Redesigning a minibinder against a Paenibacillus AhpC/TSA family protein

A surface that mixes greasy side chains with charged and polar ones sets a binder an awkward problem: it must cover the first kind while making up for the water it strips from the second. The site here, a stretch of loops and helical segments on an AhpC/TSA family protein from Paenibacillus, is such a surface, and the binder is a helical miniprotein of 92 residues. All structures and binding effects below are computed, not measured, and may be mistaken.

Target sequence: MVNDAGVLKNSHMKFFKSPRNFNVEAGDYFKNFVVNESGLKMYDLIKREHLLAIFLSIDCPTCEDSLHIIDSYSLKKPDVNIAVFINADDVTTQLLNDYYKGRIFISSVGKERMKDELQVFSFPRGFMLNKYGQVLRSEVCGADFAMDMLLMPLRKLSI

Starting binder: MKKEIAEELIEILKDGAEEMRELAEKYKDNEEVRELGLAMAEELEETADELQEALDEDDDALSKFEIDEDSIPALKRRIENYADMLLDRAER

This is the structural model for those sequences.
Amino acid sequence: MVNDAGVLKNSHMKFFKSPRNFNVEAGDYFKNFVVNESGLKMYDLIKREHLLAIFLSIDCPTCEDSLHIIDSYSLKKPDVNIAVFINADDVTTQLLNDYYKGRIFISSVGKERMKDELQVFSFPRGFMLNKYGQVLRSEVCGADFAMDMLLMPLRKLSI
Amino acid sequence: MKKEIAEELIEILKDGAEEMRELAEKYKDNEEVRELGLAMAEELEETADELQEALDEDDDALSKFEIDEDSIPALKRRIENYADMLLDRAER
Repeated sequence: MVNDAGVLKNSHMKFFKSPRNFNVEAGDYFKNFVVNESGLKMYDLIKREHLLAIFLSIDCPTCEDSLHIIDSYSLKKPDVNIAVFINADDVTTQLLNDYYKGRIFISSVGKERMKDELQVFSFPRGFMLNKYGQVLRSEVCGADFAMDMLLMPLRKLSI
Repeated sequence: MKKEIAEELIEILKDGAEEMRELAEKYKDNEEVRELGLAMAEELEETADELQEALDEDDDALSKFEIDEDSIPALKRRIENYADMLLDRAER
């Protein structure tokens, strides 16, 4: 249940279970990691009380589908604040930045950082964050249905 | 045993709630930190109350929480993460 401050309350069962291996899940606070060489941090990307953070890798077969879906959603839902963190070289990352024309934030993040620092082990993976960086929803996001599920928390924010 | 684990978890939850309230007060001029810290404290206190109620009732009520020795370090890590998030937010 999300309270008046927009914070998702964890159930008592989640508090007492040994950590589920390796995955950030709803209720957790995503790490405020440095996203690029300028020193920008992930929470600095939160706007309009949310951030849809999507993690991709160039060697992931279904991540191309995710990029097409993100393209479509960024056009039809321009108020959704989207960031993509992709395991790719600088040239590929720049080509993607040019393609989206500033509709989404894109930065290169190495796969080992995603695994070791951020506990993101599978791709494509999406997280809807509230203004505090708390995960409201997480999905494997290679399909339109998964994207719709990731966006559901925004209905309560009237976006 | 589970009763002893539950008693330790309750103490950790209550100490953690106090810590969140102290951080919320320390950084009260930052409304987001104040609001988040108070919400975290309420969550920890409510959880402590639920576990205390089960502890006071009987062993069957307590068994439904499925706690074990690993619950203690997991809870400590979660509370540490809460404090880290508040401090990171306060320093923005």

Each variant is made from the best design so far, which I call the parent. The starting design has no reliable placement on the target, so at the outset we cannot say what any of its residues touch.

We begin with E50->T/R89->G, which removes an acid from the binder's helix 2 and a base from its helix 4. This variant is predicted to be the weaker binder. It has no settled position either, so contacts offer no explanation, although glycine generally costs a helix some stability.

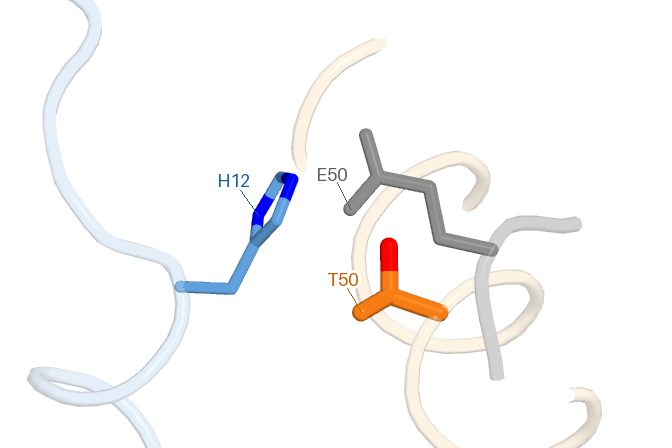
E50->T near target H12, with the old side chain in gray, the new one in orange and target residues in blue, as in all the close-ups. Each close-up shows one of several predicted models, with close polar atoms joined by dashes; the discussion ignores those that don't recur across predictions.

L51->I/D88->Q swaps a leucine for its branched isomer in helix 2 and neutralizes a charge in helix 4. Predicted binding after this pair is weaker. The binder remains unplaced, and the two replacements cannot be judged separately.

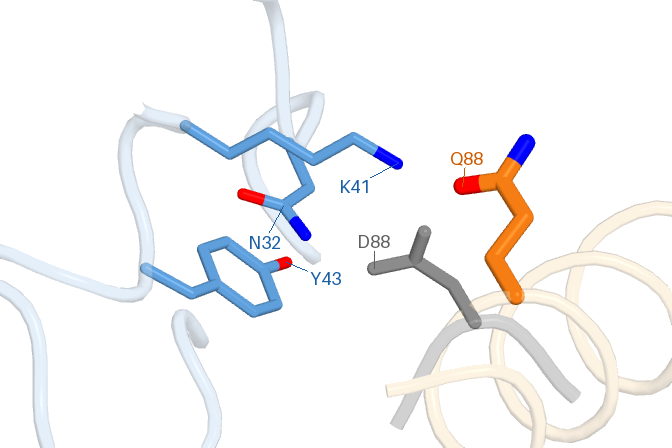
D88->Q with target N32, K41 and Y43.

D70->I/D88->L turns two aspartates in helix 4 into hydrophobic residues. When these are introduced, the modelled complex is weaker. No credible docking emerges, so added hydrophobic surface does not appear sufficient in itself.

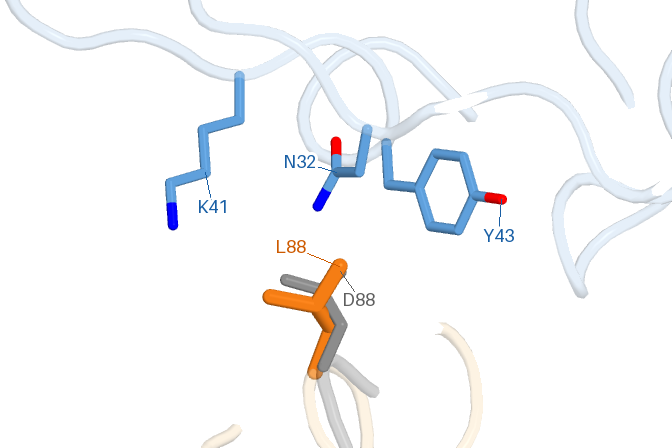
D88->L with target N32, K41 and Y43.

A74->F/R89->K puts an aromatic ring on helix 4 and exchanges one base for another farther along. The predicted effect on binding is unfavorable. The placement is still uncertain, and either replacement could be responsible.

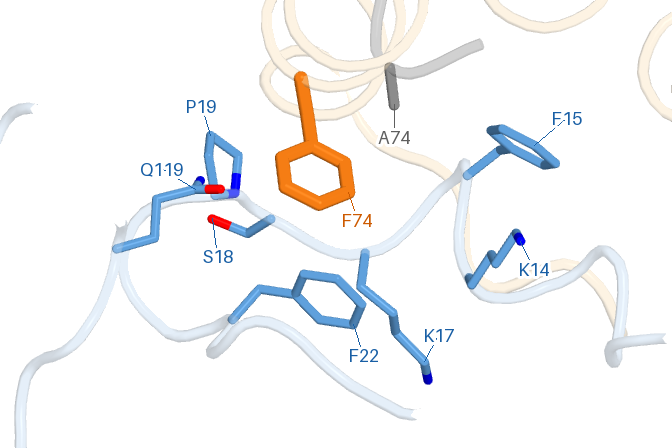
A74->F with target F15, P19, F22 and Q119.

M40->V/A74->K shortens a hydrophobic side chain in helix 2 and gives position 74 a long, charged one. The variant is expected to bind about as well as its parent. It too lacks a defined interface, and the starting design stays in place.

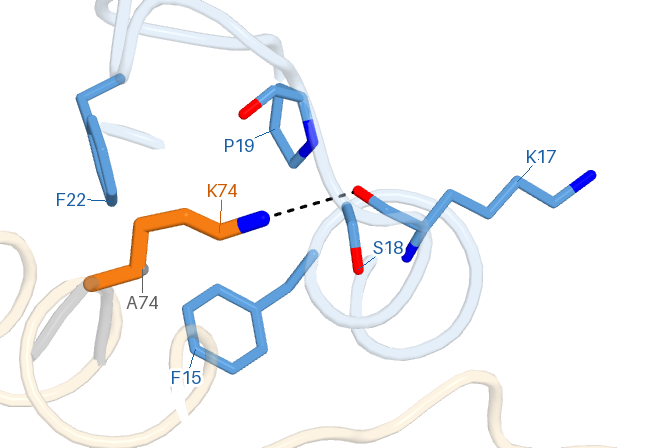
A74->K with target F15, K17, P19 and F22.

A74->Y replaces the same alanine, this time with no accompanying change. Computed binding is stronger, and this becomes the parent. The binder now has a definite seat: its tyrosine lies against the target's run from F15 to P19 and against Q119, and hydrogen-bonds to target D28. A broad ring with a polar tip probably supplies an anchor that alanine could not. It is tempting to credit the hydroxyl, but the phenylalanine variant also carried R89->K, so the comparison is not clean.

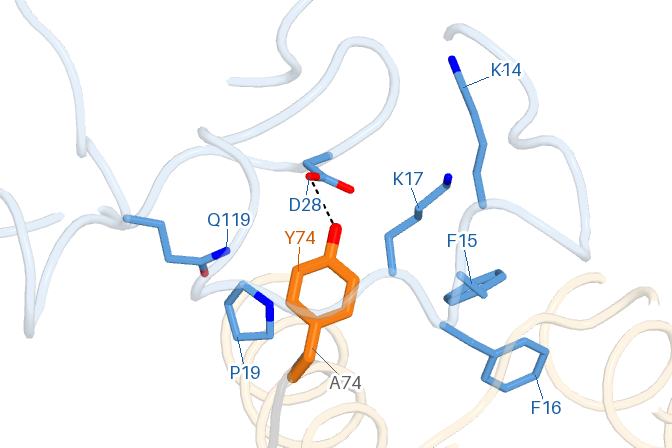
A74->Y with target F15, F16, K17, P19, D28 and Q119.

R92->I alters the binder's C-terminal residue, which forms a salt bridge with target D44 and a hydrogen bond to the backbone of target Y43. With isoleucine there, the predicted complex is weaker. The binder loses its defined placement altogether. Isoleucine's side chain can make neither interaction, which suggests that the arginine fastens this end of the interface.

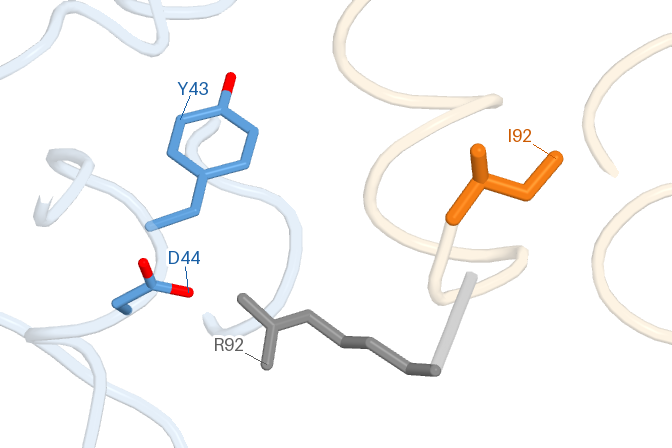
R92->I with target Y43 and D44, the variant overlaid on the parent's pose.

In A39->L/R77->V, the helix 2 alanine has no lasting contact with the target, while the helix 4 arginine leans on target Q119 and hydrogen-bonds to it. The computed effect on binding is favorable, and both replacements are carried forward. L39 only grazes target N3 and A5, and V77 only grazes Q119. Elsewhere, binder E43 settles against target N10, while Y74 gives up its contact with target F15 and its hydrogen bond to D28. That bond is evidently dispensable. The new side chains touch too little to explain the gain, which may come from a small adjustment of the whole interface.

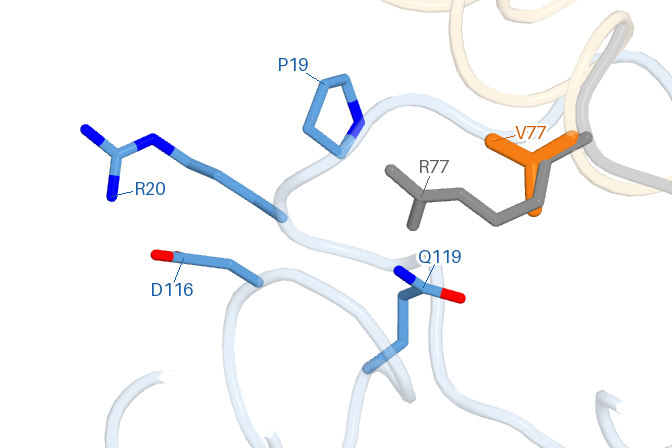
R77->V with target P19, R20, D116 and Q119.

E32->Q/R92->L removes two charges. Binder E32, in helix 2, pairs with target K131 and both touches and hydrogen-bonds to Y132, while R92 still holds target Y43 and D44. This variant is the weaker binder in the prediction. The pose shifts, Q32 keeps only its packing against Y132, and L92 rests on target K41. Binder E35 takes over the polar bonds to K131 and Y132, apparently without making up the loss. The result agrees with a need for arginine at 92, though it does not isolate it.

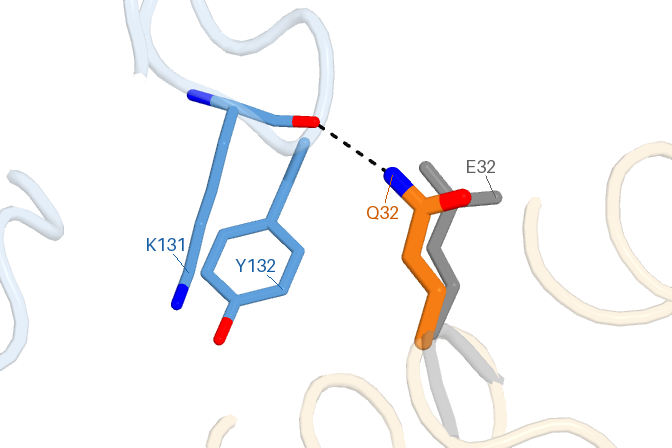
E32->Q with target K131 and Y132, the parent overlaid on the variant's pose.

D88->T changes a helix 4 aspartate that hydrogen-bonds to target N32 and touches Y43, but also sits near the like charge of target D44. Binding after the replacement is predicted to be weaker. Threonine touches N32 without the hydrogen bond, and binder N81 and R92 lose their bonds to the target backbone. Those losses seem to outweigh any relief from charge repulsion.

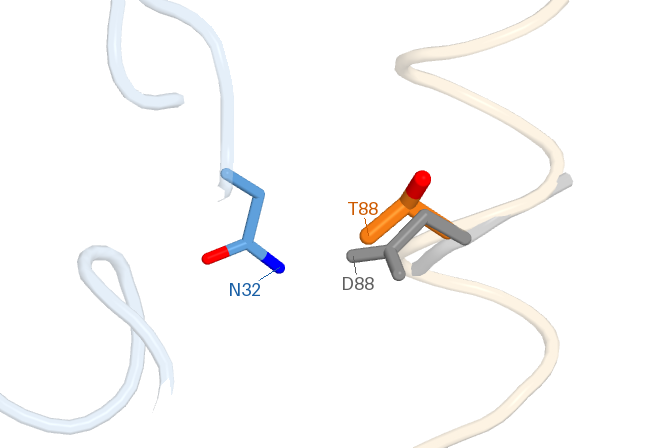
D88->T with target N32, the parent overlaid on the variant's pose.

T47->Y enlarges a helix 2 residue that nestles against target H12, F15 and F16. When the tyrosine is introduced, the modelled complex is weaker. The ring keeps all those neighbors and even bonds to the backbone of target N10, but binder E43 loses its hold on N10 and binder L9 leaves F16. I suspect the larger side chain gains its contacts at its neighbors' expense.

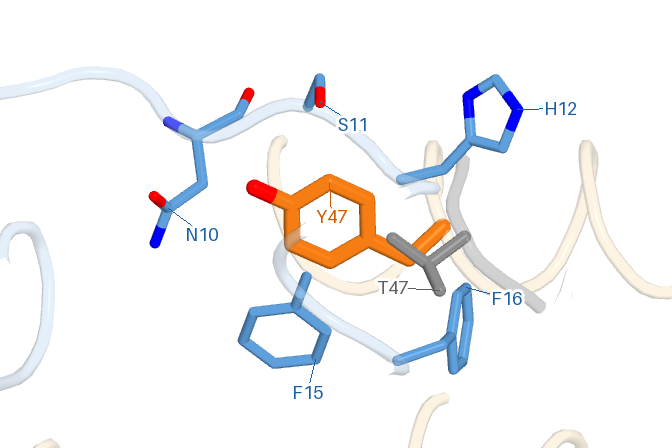
T47->Y with target N10, S11, H12, F15 and F16.

D68->E/N81->F lengthens a loop aspartate that just brushes target S18 and replaces a helix 4 asparagine that touches target K31 and bonds to the backbone of Y29. The predicted effect is unfavorable. E68 finds no steady partner, F81 lies against Y29 with no side-chain hydrogen bond to offer, and binder E32 cedes target Y132 to E35. Covering a backbone group without satisfying it is a plausible cost, but the loop replacement may contribute too.

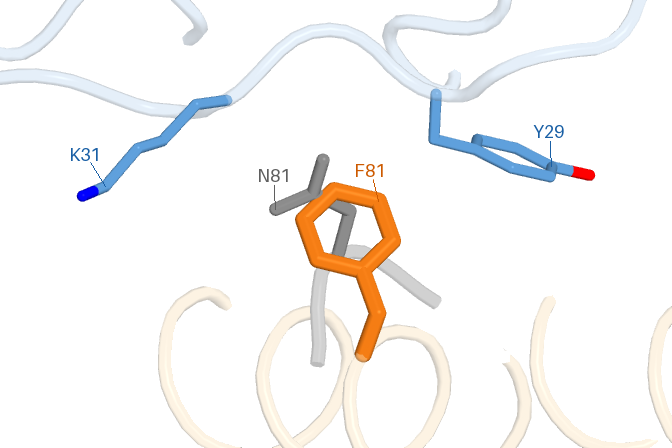
N81->F with target Y29 and K31.

E43->H replaces the binder glutamate in helix 2 that hydrogen-bonds to target N10 and touches both N10 and F15. This variant is predicted to be a much weaker binder. Yet the histidine looks comfortable, contacting target K9, N10 and H12 and bonding to the N10 backbone, although binder R78 and N81 lose contacts elsewhere. The contacts do not account for so large a drop. Losing a flexible acid near the target's lysines may be part of it.

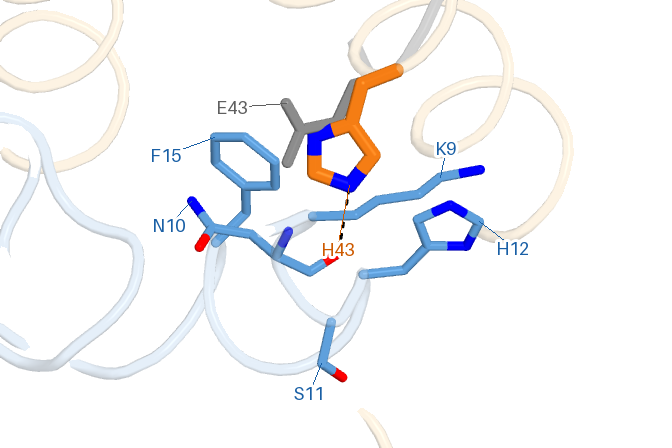
E43->H with target K9, N10, H12 and F15.

I67->Q/Y74->H makes a loop isoleucine polar where it meets target F16, and shrinks the ring that now lies against target P19 and F22. Computed binding after these replacements is weaker. Q67 still reaches F16, but H74 keeps only F22, and binder E43 trades target N10 for a salt bridge with K14. Both new residues are probably poorer covers for this hydrophobic patch, and their shares cannot be separated.

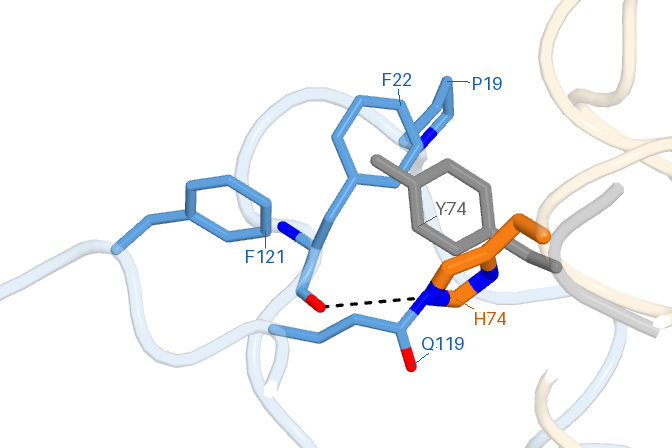
Y74->H with target P19, F22, Q119 and F121.

E35->K/Y82->M reverses a helix 2 charge that lightly touches target D4 and A5, and replaces a helix 4 tyrosine that hydrogen-bonds to target N10 and rests against F15 and Y29. With both introduced, the predicted complex is much tighter, and this is the new parent. K35 has no persistent target contact, while M82 meets target H12. Binder L44 moves from target F15 to H12, E43 comes against target K9, and E46 forms a salt bridge with that lysine. The slimmer, flexible methionine may let the target segment around H12 seat better, but the charge reversal could matter as well.

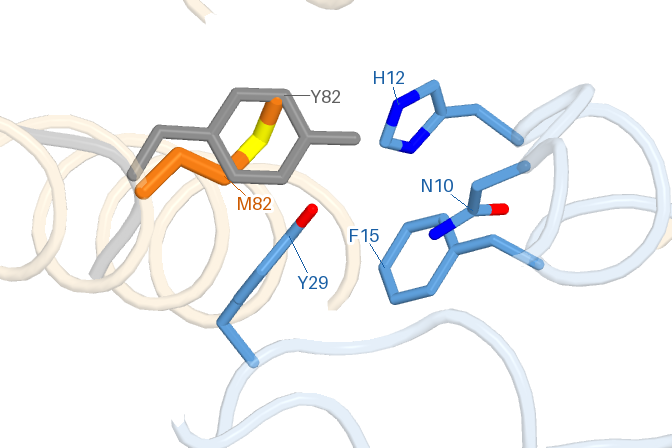
Y82->M with target N10, H12, F15 and Y29.

E43->D shortens the binder glutamate by one methylene. In this parent it lies along target K9 and N10 and bonds to the N10 backbone. The computed effect on binding is strongly unfavorable. Aspartate retains only K9, and the loss spreads along helix 2: L44 leaves target H12, T47 loses its bond to the S11 backbone, and E50 leaves M13. Since the charge is unchanged, reach appears to matter. Taken with the histidine result, this suggests the position needs length and a carboxylate together.

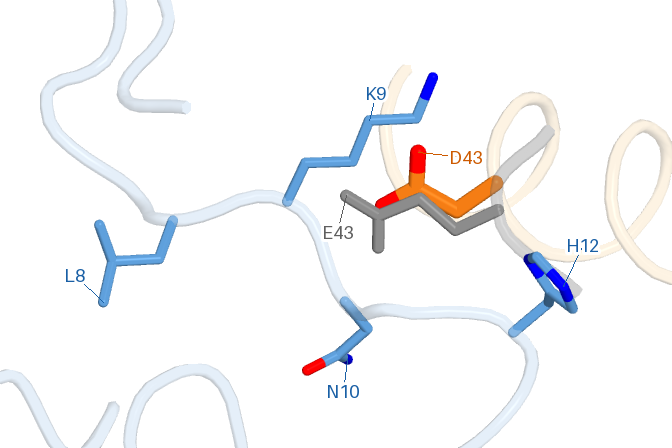
E43->D with target L8, K9, N10 and H12.

L75->T puts a small polar residue in place of a helix 4 leucine that sits against target F15. The variant is expected to be by far the weaker binder. Threonine hydrogen-bonds to the F15 backbone, binder L44 and T47 shift onto F15, and helix 2 loses contacts with target K9, S11 and H12. The likely lesson is that a hydrogen bond cannot replace the leucine's hydrophobic support for that ring.

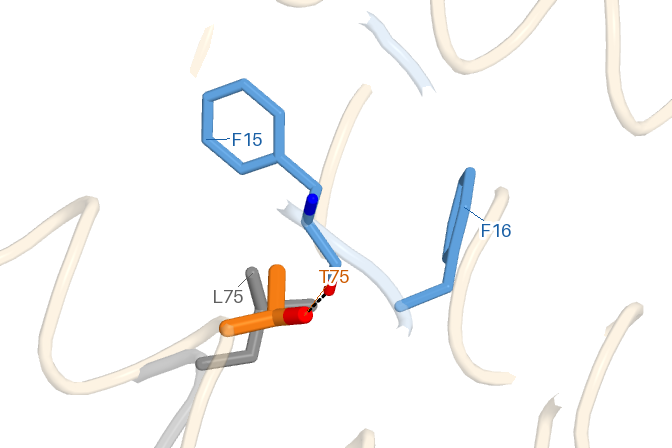
L75->T with target F15 and F16.

D70->E/L75->T combines the same replacement with lengthening a helix 4 aspartate that touches target F22. Predicted binding is again much weaker. E70 only skims target P19, T75 bonds to the F15 backbone as before, and binder E46 loses its salt bridge with target K9. L75->T alone already produces a large drop, so all we learn about E70 is that it offers no rescue.

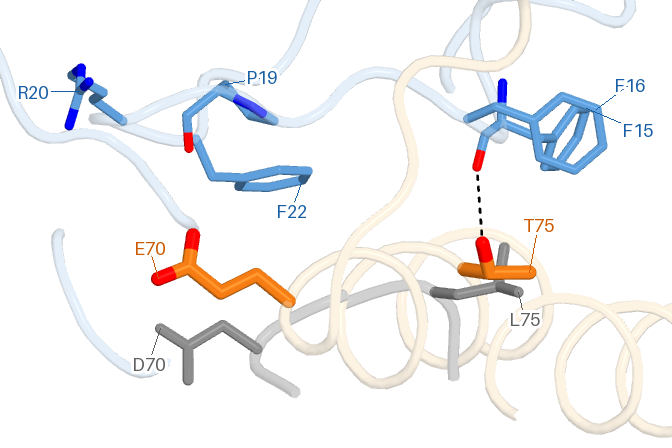
D70->E/L75->T with target F15, F16, P19, R20 and F22.

The best design is therefore the E35->K/Y82->M variant, which also inherits A74->Y and A39->L/R77->V. It has a confidently modelled interface and is predicted to bind far better than the start.

Final binder: MKKEIAEELIEILKDGAEEMRELAEKYKDNEEVRKLGLLMAEELEETADELQEALDEDDDALSKFEIDEDSIPYLKVRIENMADMLLDRAER

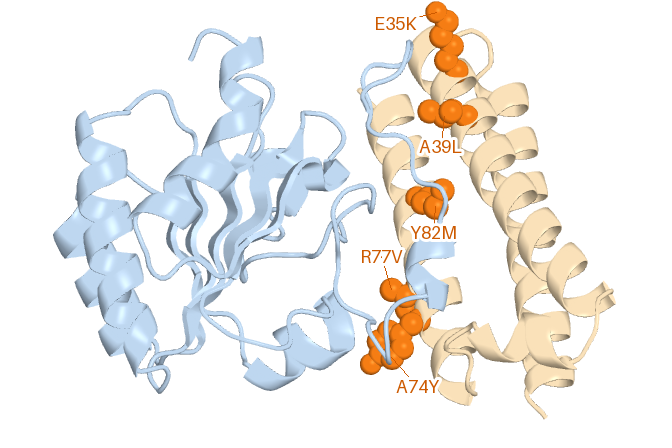
The final complex, with the target in pale blue, the binder in pale orange and side chains that differ from the start as orange spheres.

What the predictions favor on this target is hydrophobic cover for its aromatic residues, with well-fitted polar groups on either side. Binder position 74 does best with tyrosine, which in the final model spans target F15, F22, Q119 and F121, and position 75 with leucine against F15. Binder L9 and L13 cover target F16, and M85 lies among target Y29, Y43 and Y132, though these three were never varied. Along the target segment from K9 to M13, the models prefer a full-length glutamate at binder 43 and a compact threonine at 47, with E46 pairing with K9. Methionine at 82 suits target H12, with the caveat that it arrived together with K35.

At the other end, the predictions favor arginine at binder 92 for target D44 and the Y43 backbone, aspartate at 88 and, less certainly, E32 and N81. They argue against shortening or substituting the glutamate at 43, crowding position 47, putting a small polar residue at 75, or making 92 hydrophobic. A new hydrogen bond is a poor guide here, since several variants gain one while disturbing their neighbors and are predicted to bind less well.